User: How can a nanobody grip a surface where greasy side chains lie among charged ones? The target is the ribosomal protein Rpl35a from Apansporoblastina, and residues are numbered sequentially along each chain.

Target: MSCELLEKTTIKGTFVSHRRGQRRLHPKQAILTIDNVYSKDSAEKYLKNAVLFTYTRPEGEVVRIQGRIMAVHGNKGAVRATFERNLNPKAMGQRVFIKLYKVEE

Starting nanobody: QVQLQESGGGLVQSGGSLRLSCAASRNSFLVLWMGWYRQAPGNQRELVASIDINGKPYYVDSVKGRFTISRDIAENTVYLQMNSLNPEDTAVYYCKGIYDYYDRLEDYWGKGTQVTVSS

The predicted pose of the binder on its target:
């Protein structure tokens, strides 16, 4: 029996960009990629999944920003997610952690 | 519930090496951060080294170049390799872990392991 890896309780992805909009009337959506997901059909499996963006200061102060996948973005497996706070643009390229469960509105 | 268990402490001569381990009892938590602290008698518990969810290490200046933190994700274990030990490193070393459990932030401390460096 293989050891269960802590990273295998989540699926890794990447924060790529904010969704661009002409005028902001509600929180920006973040565009994420999902590791090993390359098609629209595959990405649809993750709709409504919880997503975590997190970073930790050296002394253990943890910042967690929780989100939810809202929609598929394009045909190459990307998705759009909303987060309880907007992600800092400087965090582009950083990992996000997609939970194996879904959250309802 | 996560329980952290340190091991690898003991008595060592100045200039020697020890490797501390900290194993967690459960593997269903997402590990956000793990760290080693130490506490000498009469002093505050102080951070020594840490490693975040991305595997990025941090070291306090007094141990840089001598200590190395690492983790084995498969075994849910963090290690502290301590080289070139001196008597000032004598302390009880504690492991701390910070975890995400179903969107709840959890942190846990180990019971500590004694490291004694003789001159």
């Amino acid at each position: 029996m293989s050891c269960e890896l802590l990273e295998k309780t989540t699926i890794k992805g990447t924060f790529v960009s904010h969704r661009r909009g002409q005028r902001r009337l509600h929180p920006k959506q973040a565009i994420l990629t999902i590791d090993n997901v390359y098609s629209k059909d595959s990405a649809e499996k993750y709709l409504k999944n919880a997503v975590l963006f997190t970073y930790t200061r050296p002394e253990g102060e943890v910042v967690r920003i929780q989100g939810r996948i809202m929609a598929v973005h394009g045909n190459k497996g990307a998705v759009r997610a909303t987060f309880e706070r907007n992600l800092n643009p400087k965090a582009m390229g950083q990992r996000v952690f997609i939970k194996l469960y879904k959250v309802e509105e | 519930q996560v329980q952290l268990q340190e091991s690898g402490g003991g008595l060592v001569q100045s200039g020697g090496s020890l490797r501390l381990s900290c194993a967690a009892s459960r593997n269903s938590f997402l590990v956000l951060w793990m760290g080693w602290y130490r506490q000498a008698p009469g002093n505050q518990r102080e951070l020594v080294a840490s490693i975040d969810i991305n595997g990025k290490p941090y070291y306090v200046d007094s141990v840089k170049g001598r200590f190395t933190i690492s983790r084995d994700i498969a075994e849910n274990t963090v290690y502290l390799q301590m080289n070139s030990l001196n008597p000032e490193d004598t302390a009880v070393y504690y492991c701390k872990g910070i975890y995400d459990y179903y969107d709840r932030l959890e942190d846990y401390w180990g019971k500590g392991t004694q490291v004694t460096v003789s001159s």

Expert: It has to cover nonpolar patches on the target's strands without stranding nearby charges away from water. All structures and binding outcomes here are computed, not measured.

User: Is Val31Leu, in the binder's CDR1, deleterious to binding?

Expert: Yes, severely so in the prediction. Val31 rests against target Leu6, whereas the variant has no reliable pose. Leucine's longer, differently branched side chain may not fit there.

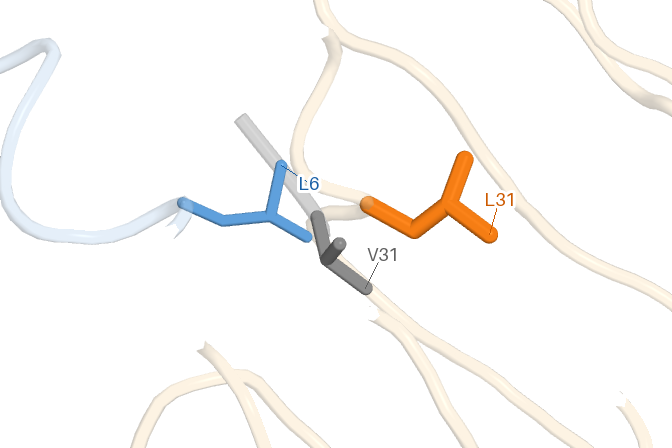
Val31Leu beside target Leu6, with the old side chain gray, the new one orange and target residues blue. Throughout, dashed lines are the polar contacts of just the one model drawn; only those that persist from model to model count as bonds in the text.

User: Is complex formation favoured or disfavoured by Ser28Asp in CDR1?

Expert: Favoured, as modelled, making this the best design so far. Serine grazes target Leu6 and Thr9, and aspartate only Thr9, so the contacts leave the gain unexplained.

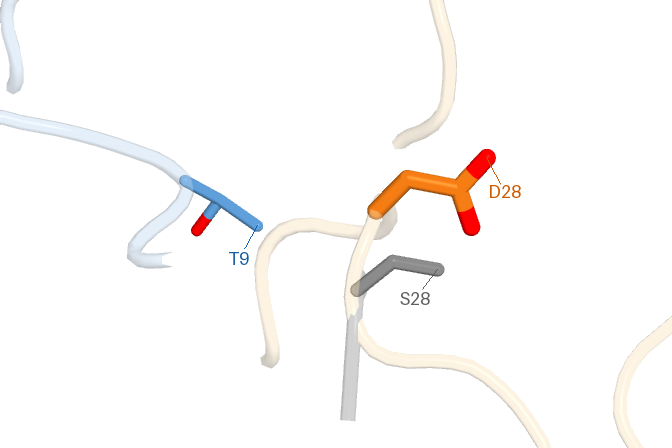
Ser28Asp near target Thr9.

User: Where does Ile53Arg/Tyr58Asn/Tyr102Phe land relative to that design?

Expert: Far below it in predicted binding. CDR2's Ile53 and Tyr58 lie against target Thr54, Phe97 and Pro58, and CDR3's Tyr102 against target Tyr101. No dependable pose emerges afterwards. Putting a charge on a nonpolar patch could be costly, but no change is isolated.

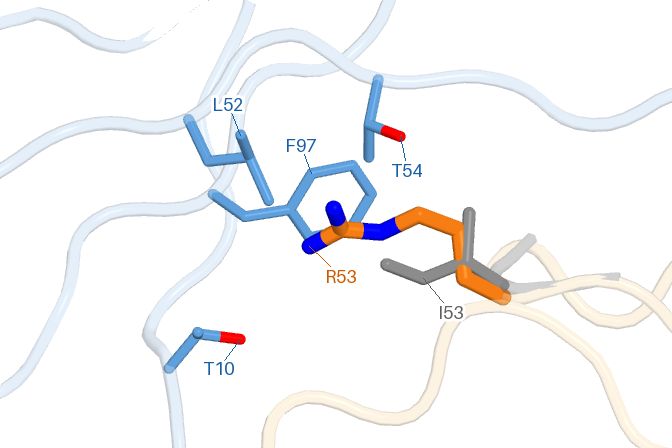
Ile53Arg with target Thr10, Leu52, Thr54 and Phe97.

User: Does Leu30Phe/Tyr58Leu/Leu105Pro weaken or strengthen the association?

Expert: It is predicted to weaken it greatly. CDR1's Leu30 covers target Thr10 and Phe97, Tyr58 meets target Pro58, and CDR3's Leu105 covers target Val62 and Arg64. Reshaping all three contacts leaves the placement uncertain, perhaps because phenylalanine crowds its site or proline bends the loop.

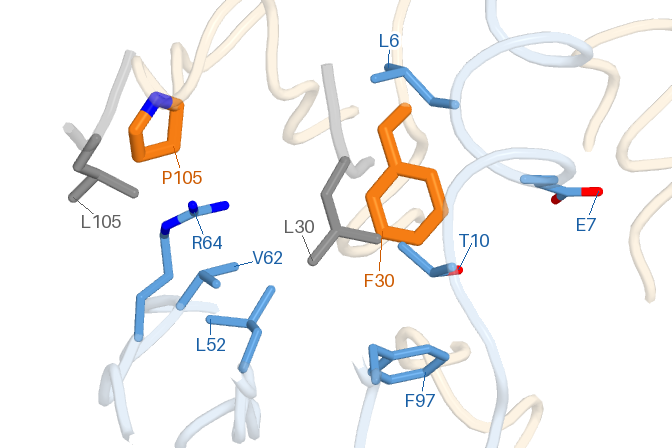
Leu30Phe and Leu105Pro with target residues including Thr10, Val62, Arg64 and Phe97.

User: Is Asp28Thr/Asn54Trp/Arg104Glu, spanning all three CDRs, deleterious?

Expert: Yes, the computed loss is large. The original residues only skim the target: Asp28 at Thr9, Asn54 at Arg95 and Phe97, and Arg104 at Arg64. The variant cannot be placed reliably. Tryptophan's bulk or the altered charges might be responsible.

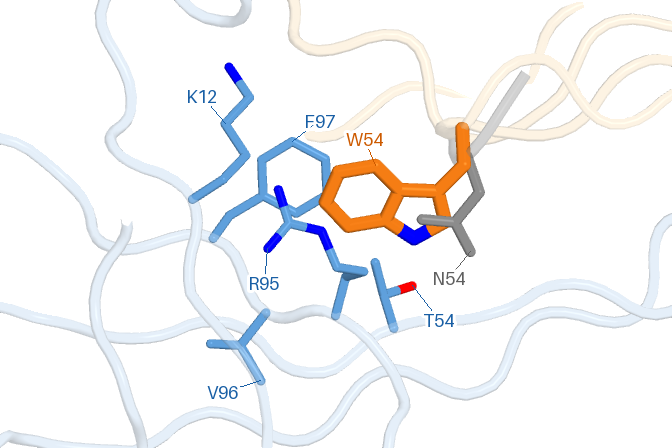
Asn54Trp near target Thr54, Arg95 and Phe97.

User: Does Leu32Val/Tyr102Leu/Arg104Pro favour complex formation or disfavour it?

Expert: It strongly disfavours it in the model. CDR1's Leu32 leans on target Arg64, Tyr102 meets target Tyr101, and Arg104 grazes target Arg64. With no trustworthy new pose, shorter side chains and a constrained backbone are only possible causes.

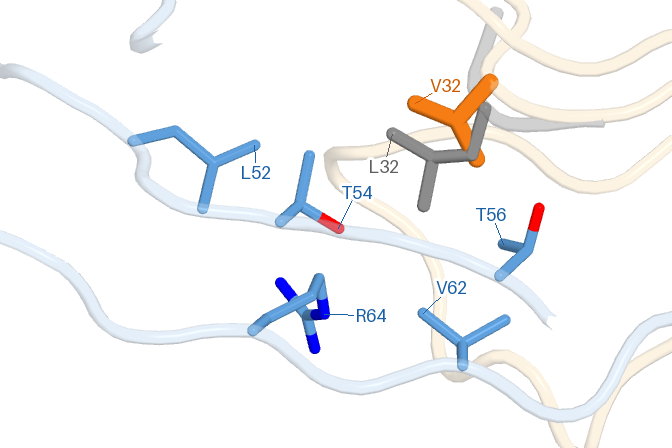
Leu32Val with target residues including Val62 and Arg64.

User: Where does Trp33Tyr/Leu105Met, in CDR1 and CDR3, land?

Expert: Above the best design so far in predicted binding, and it is kept. Tyrosine retains tryptophan's contacts with target Thr56, Pro58, Glu59 and Gly60, though it loses a hydrogen bond to target Arg57's backbone. Methionine still covers target Val62 and Arg64. In the binder's framework, Tyr37 gains a hydrogen bond to target Glu59's backbone and Leu47 reaches target Pro58, suggesting a closer fit.

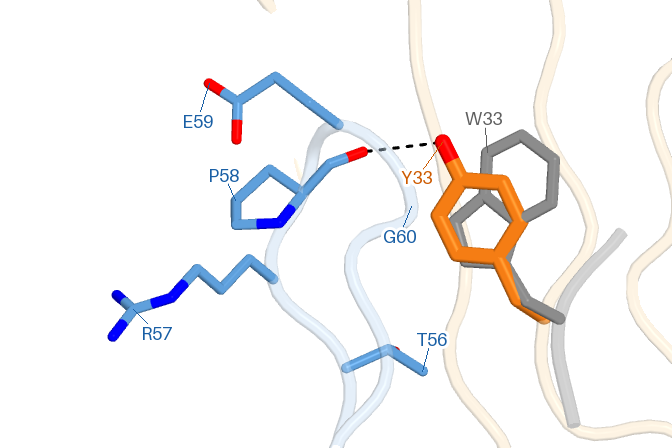
Trp33Tyr beside the target stretch from Thr56 to Gly60.

User: Does Tyr102His strengthen or weaken the association?

Expert: Neither, by the prediction, so it is not adopted. Histidine preserves a ring against target Tyr101, and its backbone adds hydrogen bonds to target Lys99 and Tyr101. Extra bonds need not pay when they replace bonds to water.

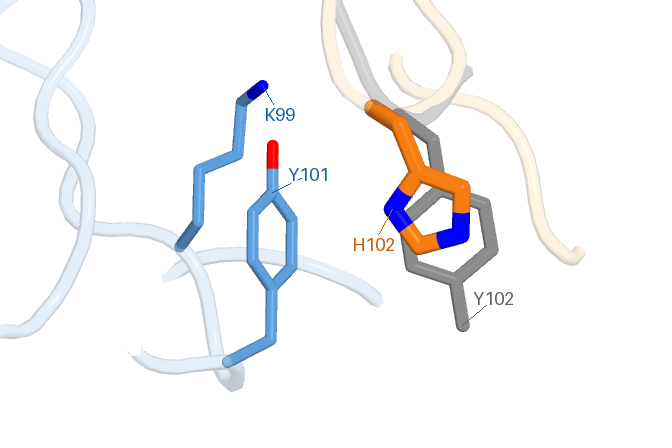
Tyr102His with target Lys99 and Tyr101.

User: Is Phe29Tyr/Tyr102Pro/Arg104Gly deleterious?

Expert: Yes, it is expected to bind less well. CDR1 position 29 has no lasting target contact either way, and position 104 still skims target Arg64. Proline only brushes target Arg64 and Tyr101, giving up the ring's firmer contact. A backbone hydrogen bond to target Arg64 passes from binder Asp103 to binder Tyr101, suggesting that CDR3 rearranges.

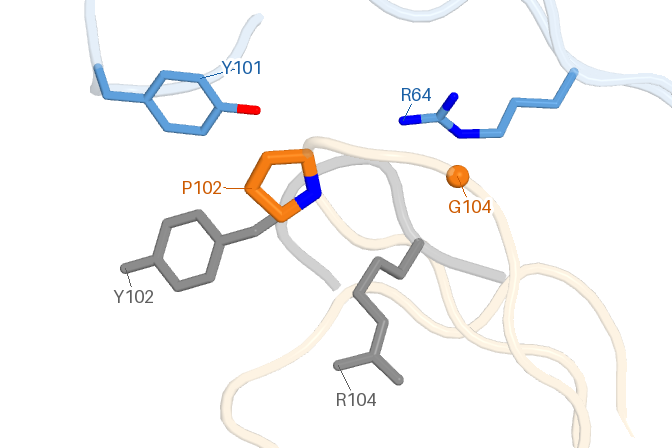
Tyr102Pro and Arg104Gly near target Arg64 and Tyr101.

User: Is complex formation favoured or disfavoured by Gly55Asp/Tyr102Pro/Asp107Pro?

Expert: Favoured in the prediction, and all three carry forward. Positions 55 in CDR2 and 107 in CDR3 stay clear of the target. Pro102 trades target Tyr101 for Glu7, with backbone hydrogen bonds to target Arg64 and Gln66. Binder Arg26 gains a salt bridge to target Glu4 and binder Asn27 a backbone bond to target Lys8, while binder Tyr33 leaves target Pro58 and Glu59. The prolines may stiffen CDR3 usefully, but Pro102's effect seems to depend on its companions.

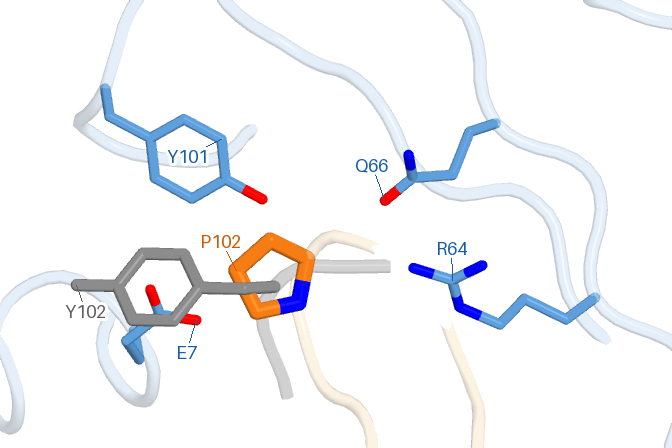
Tyr102Pro with target Glu7, Arg64, Gln66 and Tyr101.

User: Where does Tyr33Asp/Asn54Arg/Tyr58Thr land?

Expert: Far below the best design so far, as computed. Tyr33 covers target Thr56, Gly60 and Val62, Asn54 touches target Arg95, and Tyr58 meets target Pro58. No credible pose remains. Losing two rings and placing arginine beside arginine could each hurt.

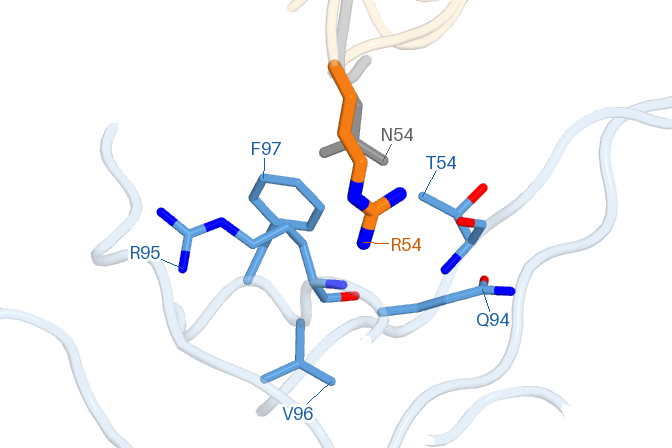
Asn54Arg near target Thr54, Arg95 and Phe97.

User: Does Asp52Arg/Met105Ile, in CDR2 and CDR3, weaken or strengthen the association?

Expert: It weakens it sharply in the model. Aspartate only grazes target Thr56, whereas arginine bonds to that residue's backbone and extends over target Arg57 and Pro58. Isoleucine keeps target Val62 but loses Arg64, and binder Arg26's salt bridge disappears. The added contacts may not offset these losses or the like charges brought together.

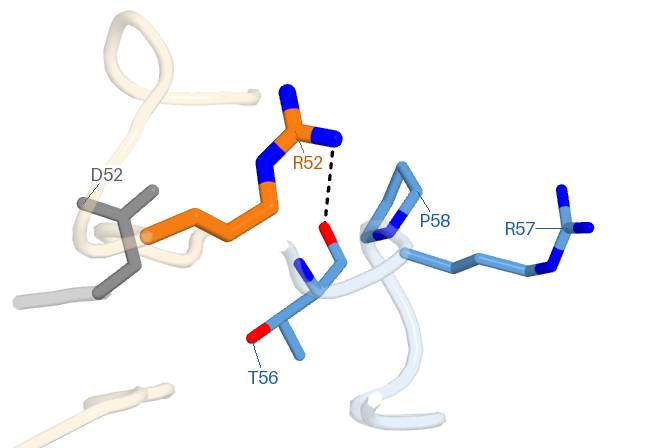
Asp52Arg beside target Thr56, Arg57 and Pro58.

User: Is Phe29Tyr/Pro57Ile/Asp103Tyr deleterious?

Expert: No, it is predicted to be advantageous and becomes the best design so far. Position 29 loosens against target Glu7, CDR2 position 57 stays out of contact, and position 103 brushes target Gln66 as well as Arg64. Binder Asp52 now hydrogen-bonds to target Thr56, and binder Asn54 to the backbone of target Thr54, which binder Ile53 leaves. Replacing proline may let CDR2 settle along the strand.

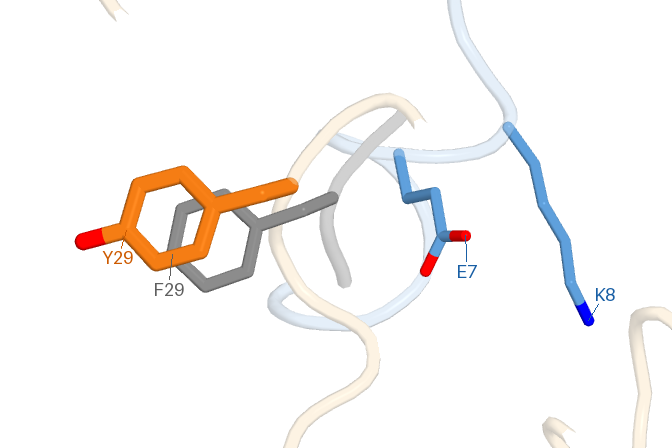
Phe29Tyr near target Glu7 and Lys8.

User: Is complex formation favoured or disfavoured by Asp100Gly/Tyr103Phe in CDR3?

Expert: Heavily disfavoured, as predicted. Asp100 forms salt bridges with target Arg64 and Lys99, while Tyr103 only skims target Arg64 and Gln66. Neither replacement keeps a stable contact, and the binder shifts. Losing the paired charges is the likelier cause, though it is not tested alone.

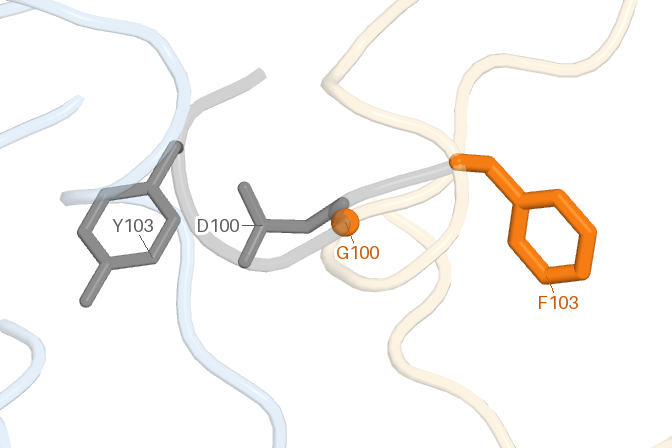
Asp100Gly and Tyr103Phe, with no target residue close enough to draw.

User: Where does Tyr58Glu/Arg104Gly land?

Expert: Above the best design so far in modelled binding, so both stay. Tyr58 has by now lost touch with the target, and glutamate adds a hydrogen bond to target Glu59's backbone, despite their like charges. Position 104 still grazes target Arg64, but glycine removes a possible repulsion. Either change could contribute.

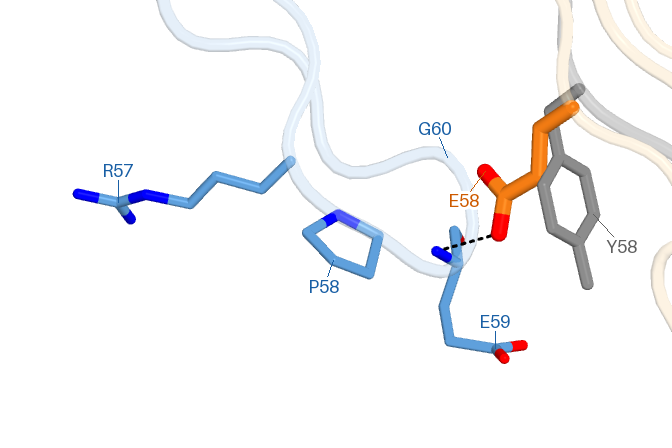
Tyr58Glu beside target Arg57, Pro58, Glu59 and Gly60.

User: Does Tyr33Phe/Ile53Gln strengthen or weaken the association?

Expert: The prediction is a major weakening. Phenylalanine keeps tyrosine's contacts with target Thr56, Gly60 and Val62. Glutamine still meets target Phe97 and adds hydrogen bonds to target Thr54, but binder Asp52 loses its bond to target Thr56 and CDR1's contacts reshuffle. Target Phe97 may prefer a nonpolar partner, or the missing hydroxyl may matter.

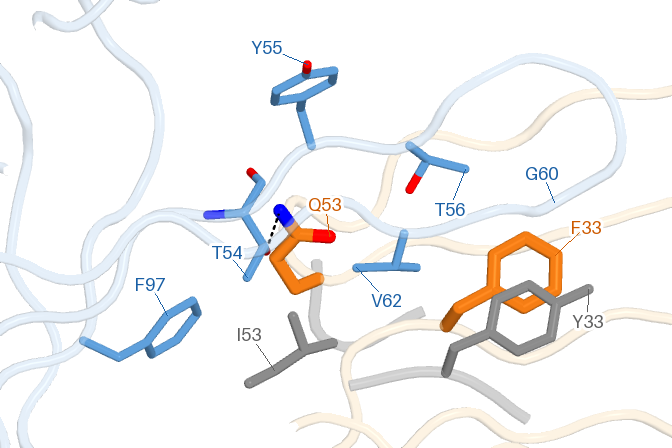
Tyr33Phe and Ile53Gln with target Thr54, Thr56, Gly60, Val62 and Phe97.

User: Is Asn27Tyr/Pro102Gly/Met105Asp deleterious?

Expert: Yes, the predicted penalty is large. CDR1 position 27 swaps its backbone bond to target Lys8 for a glancing contact with target Met92. Position 102 loses target Glu7 and Tyr101, position 105 loses target Val62 and Arg64, and the binder moves. A floppier loop and a charge in place of methionine plausibly undo CDR3's grip.

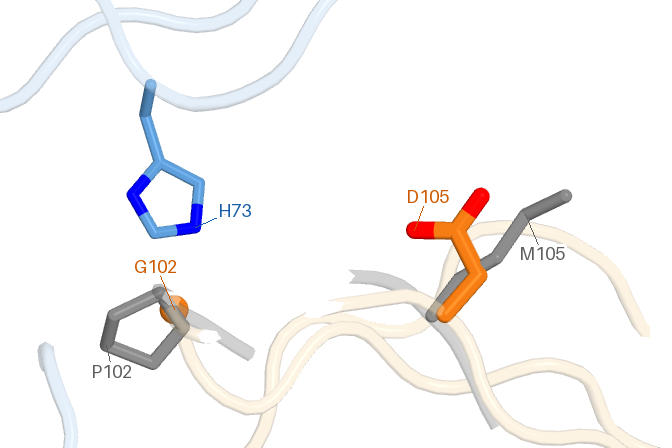
Pro102Gly and Met105Asp, with target His73.

User: Is complex formation favoured or disfavoured by Asp28Pro/Tyr29Ile?

Expert: Greatly disfavoured in the model. Asp28 shares a backbone hydrogen bond with target Lys8, and Tyr29 now rests on target Glu7. The variant finds no convincing pose. Proline cannot donate a backbone hydrogen bond, which might matter, as might losing the ring.

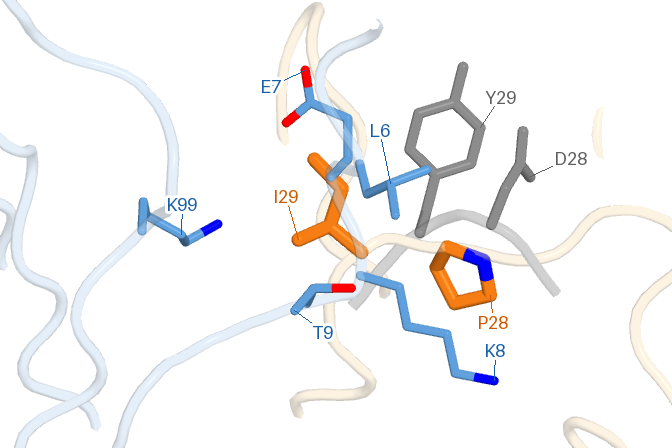
Asp28Pro and Tyr29Ile near target Glu7, Lys8 and Thr9.

User: Which design is best overall, and what does this target want?

Expert: The best carries Ser28Asp/Phe29Tyr/Trp33Tyr/Gly55Asp/Pro57Ile/Tyr58Glu/Tyr102Pro/Asp103Tyr/Arg104Gly/Leu105Met/Asp107Pro. It is predicted to bind far better than the start, with a confidently modelled interface. It includes all of Phe29Tyr/Tyr102Pro/Arg104Gly, which loses ground on an earlier design, so context matters.

Final sequence: QVQLQESGGGLVQSGGSLRLSCAASRNDYLVLYMGWYRQAPGNQRELVASIDINDKIEYVDSVKGRFTISRDIAENTVYLQMNSLNPEDTAVYYCKGIYDYPYGMEPYWGKGTQVTVSS

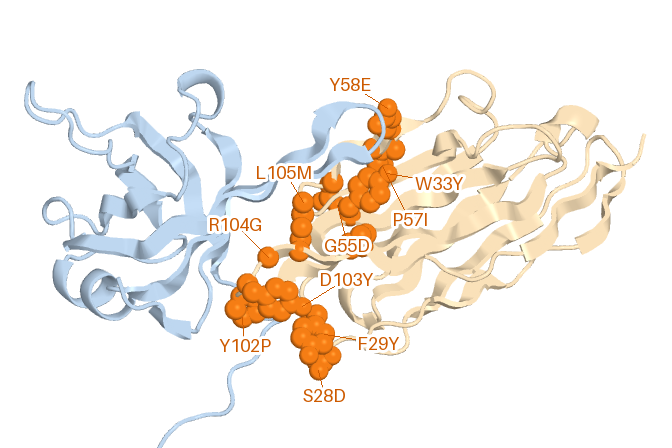
The final complex, with the target pale blue, the binder pale orange and side chains that differ from the start as orange spheres.

The predictions favour nonpolar cover for the target's strands: binder Leu32, Tyr33, Ile98 and Met105 around target Val62, and binder Ile53 against target Phe97. They favour an acid at binder position 100, between target Arg64 and Lys99, and polar side chains at binder positions 52, 54 and 58 that bond to target Thr56, Thr54 and Glu59, respectively. They also favour a CDR1 backbone able to bond with target Lys8 and, in this setting, binder Pro102 against target Glu7 and Tyr101.

The predictions argue against leucine at binder position 31. More tentatively, since these changes come in groups, they argue against charge at binder positions 33, 53 and 105, bulky or positive side chains at 52 and 54, and proline at 28.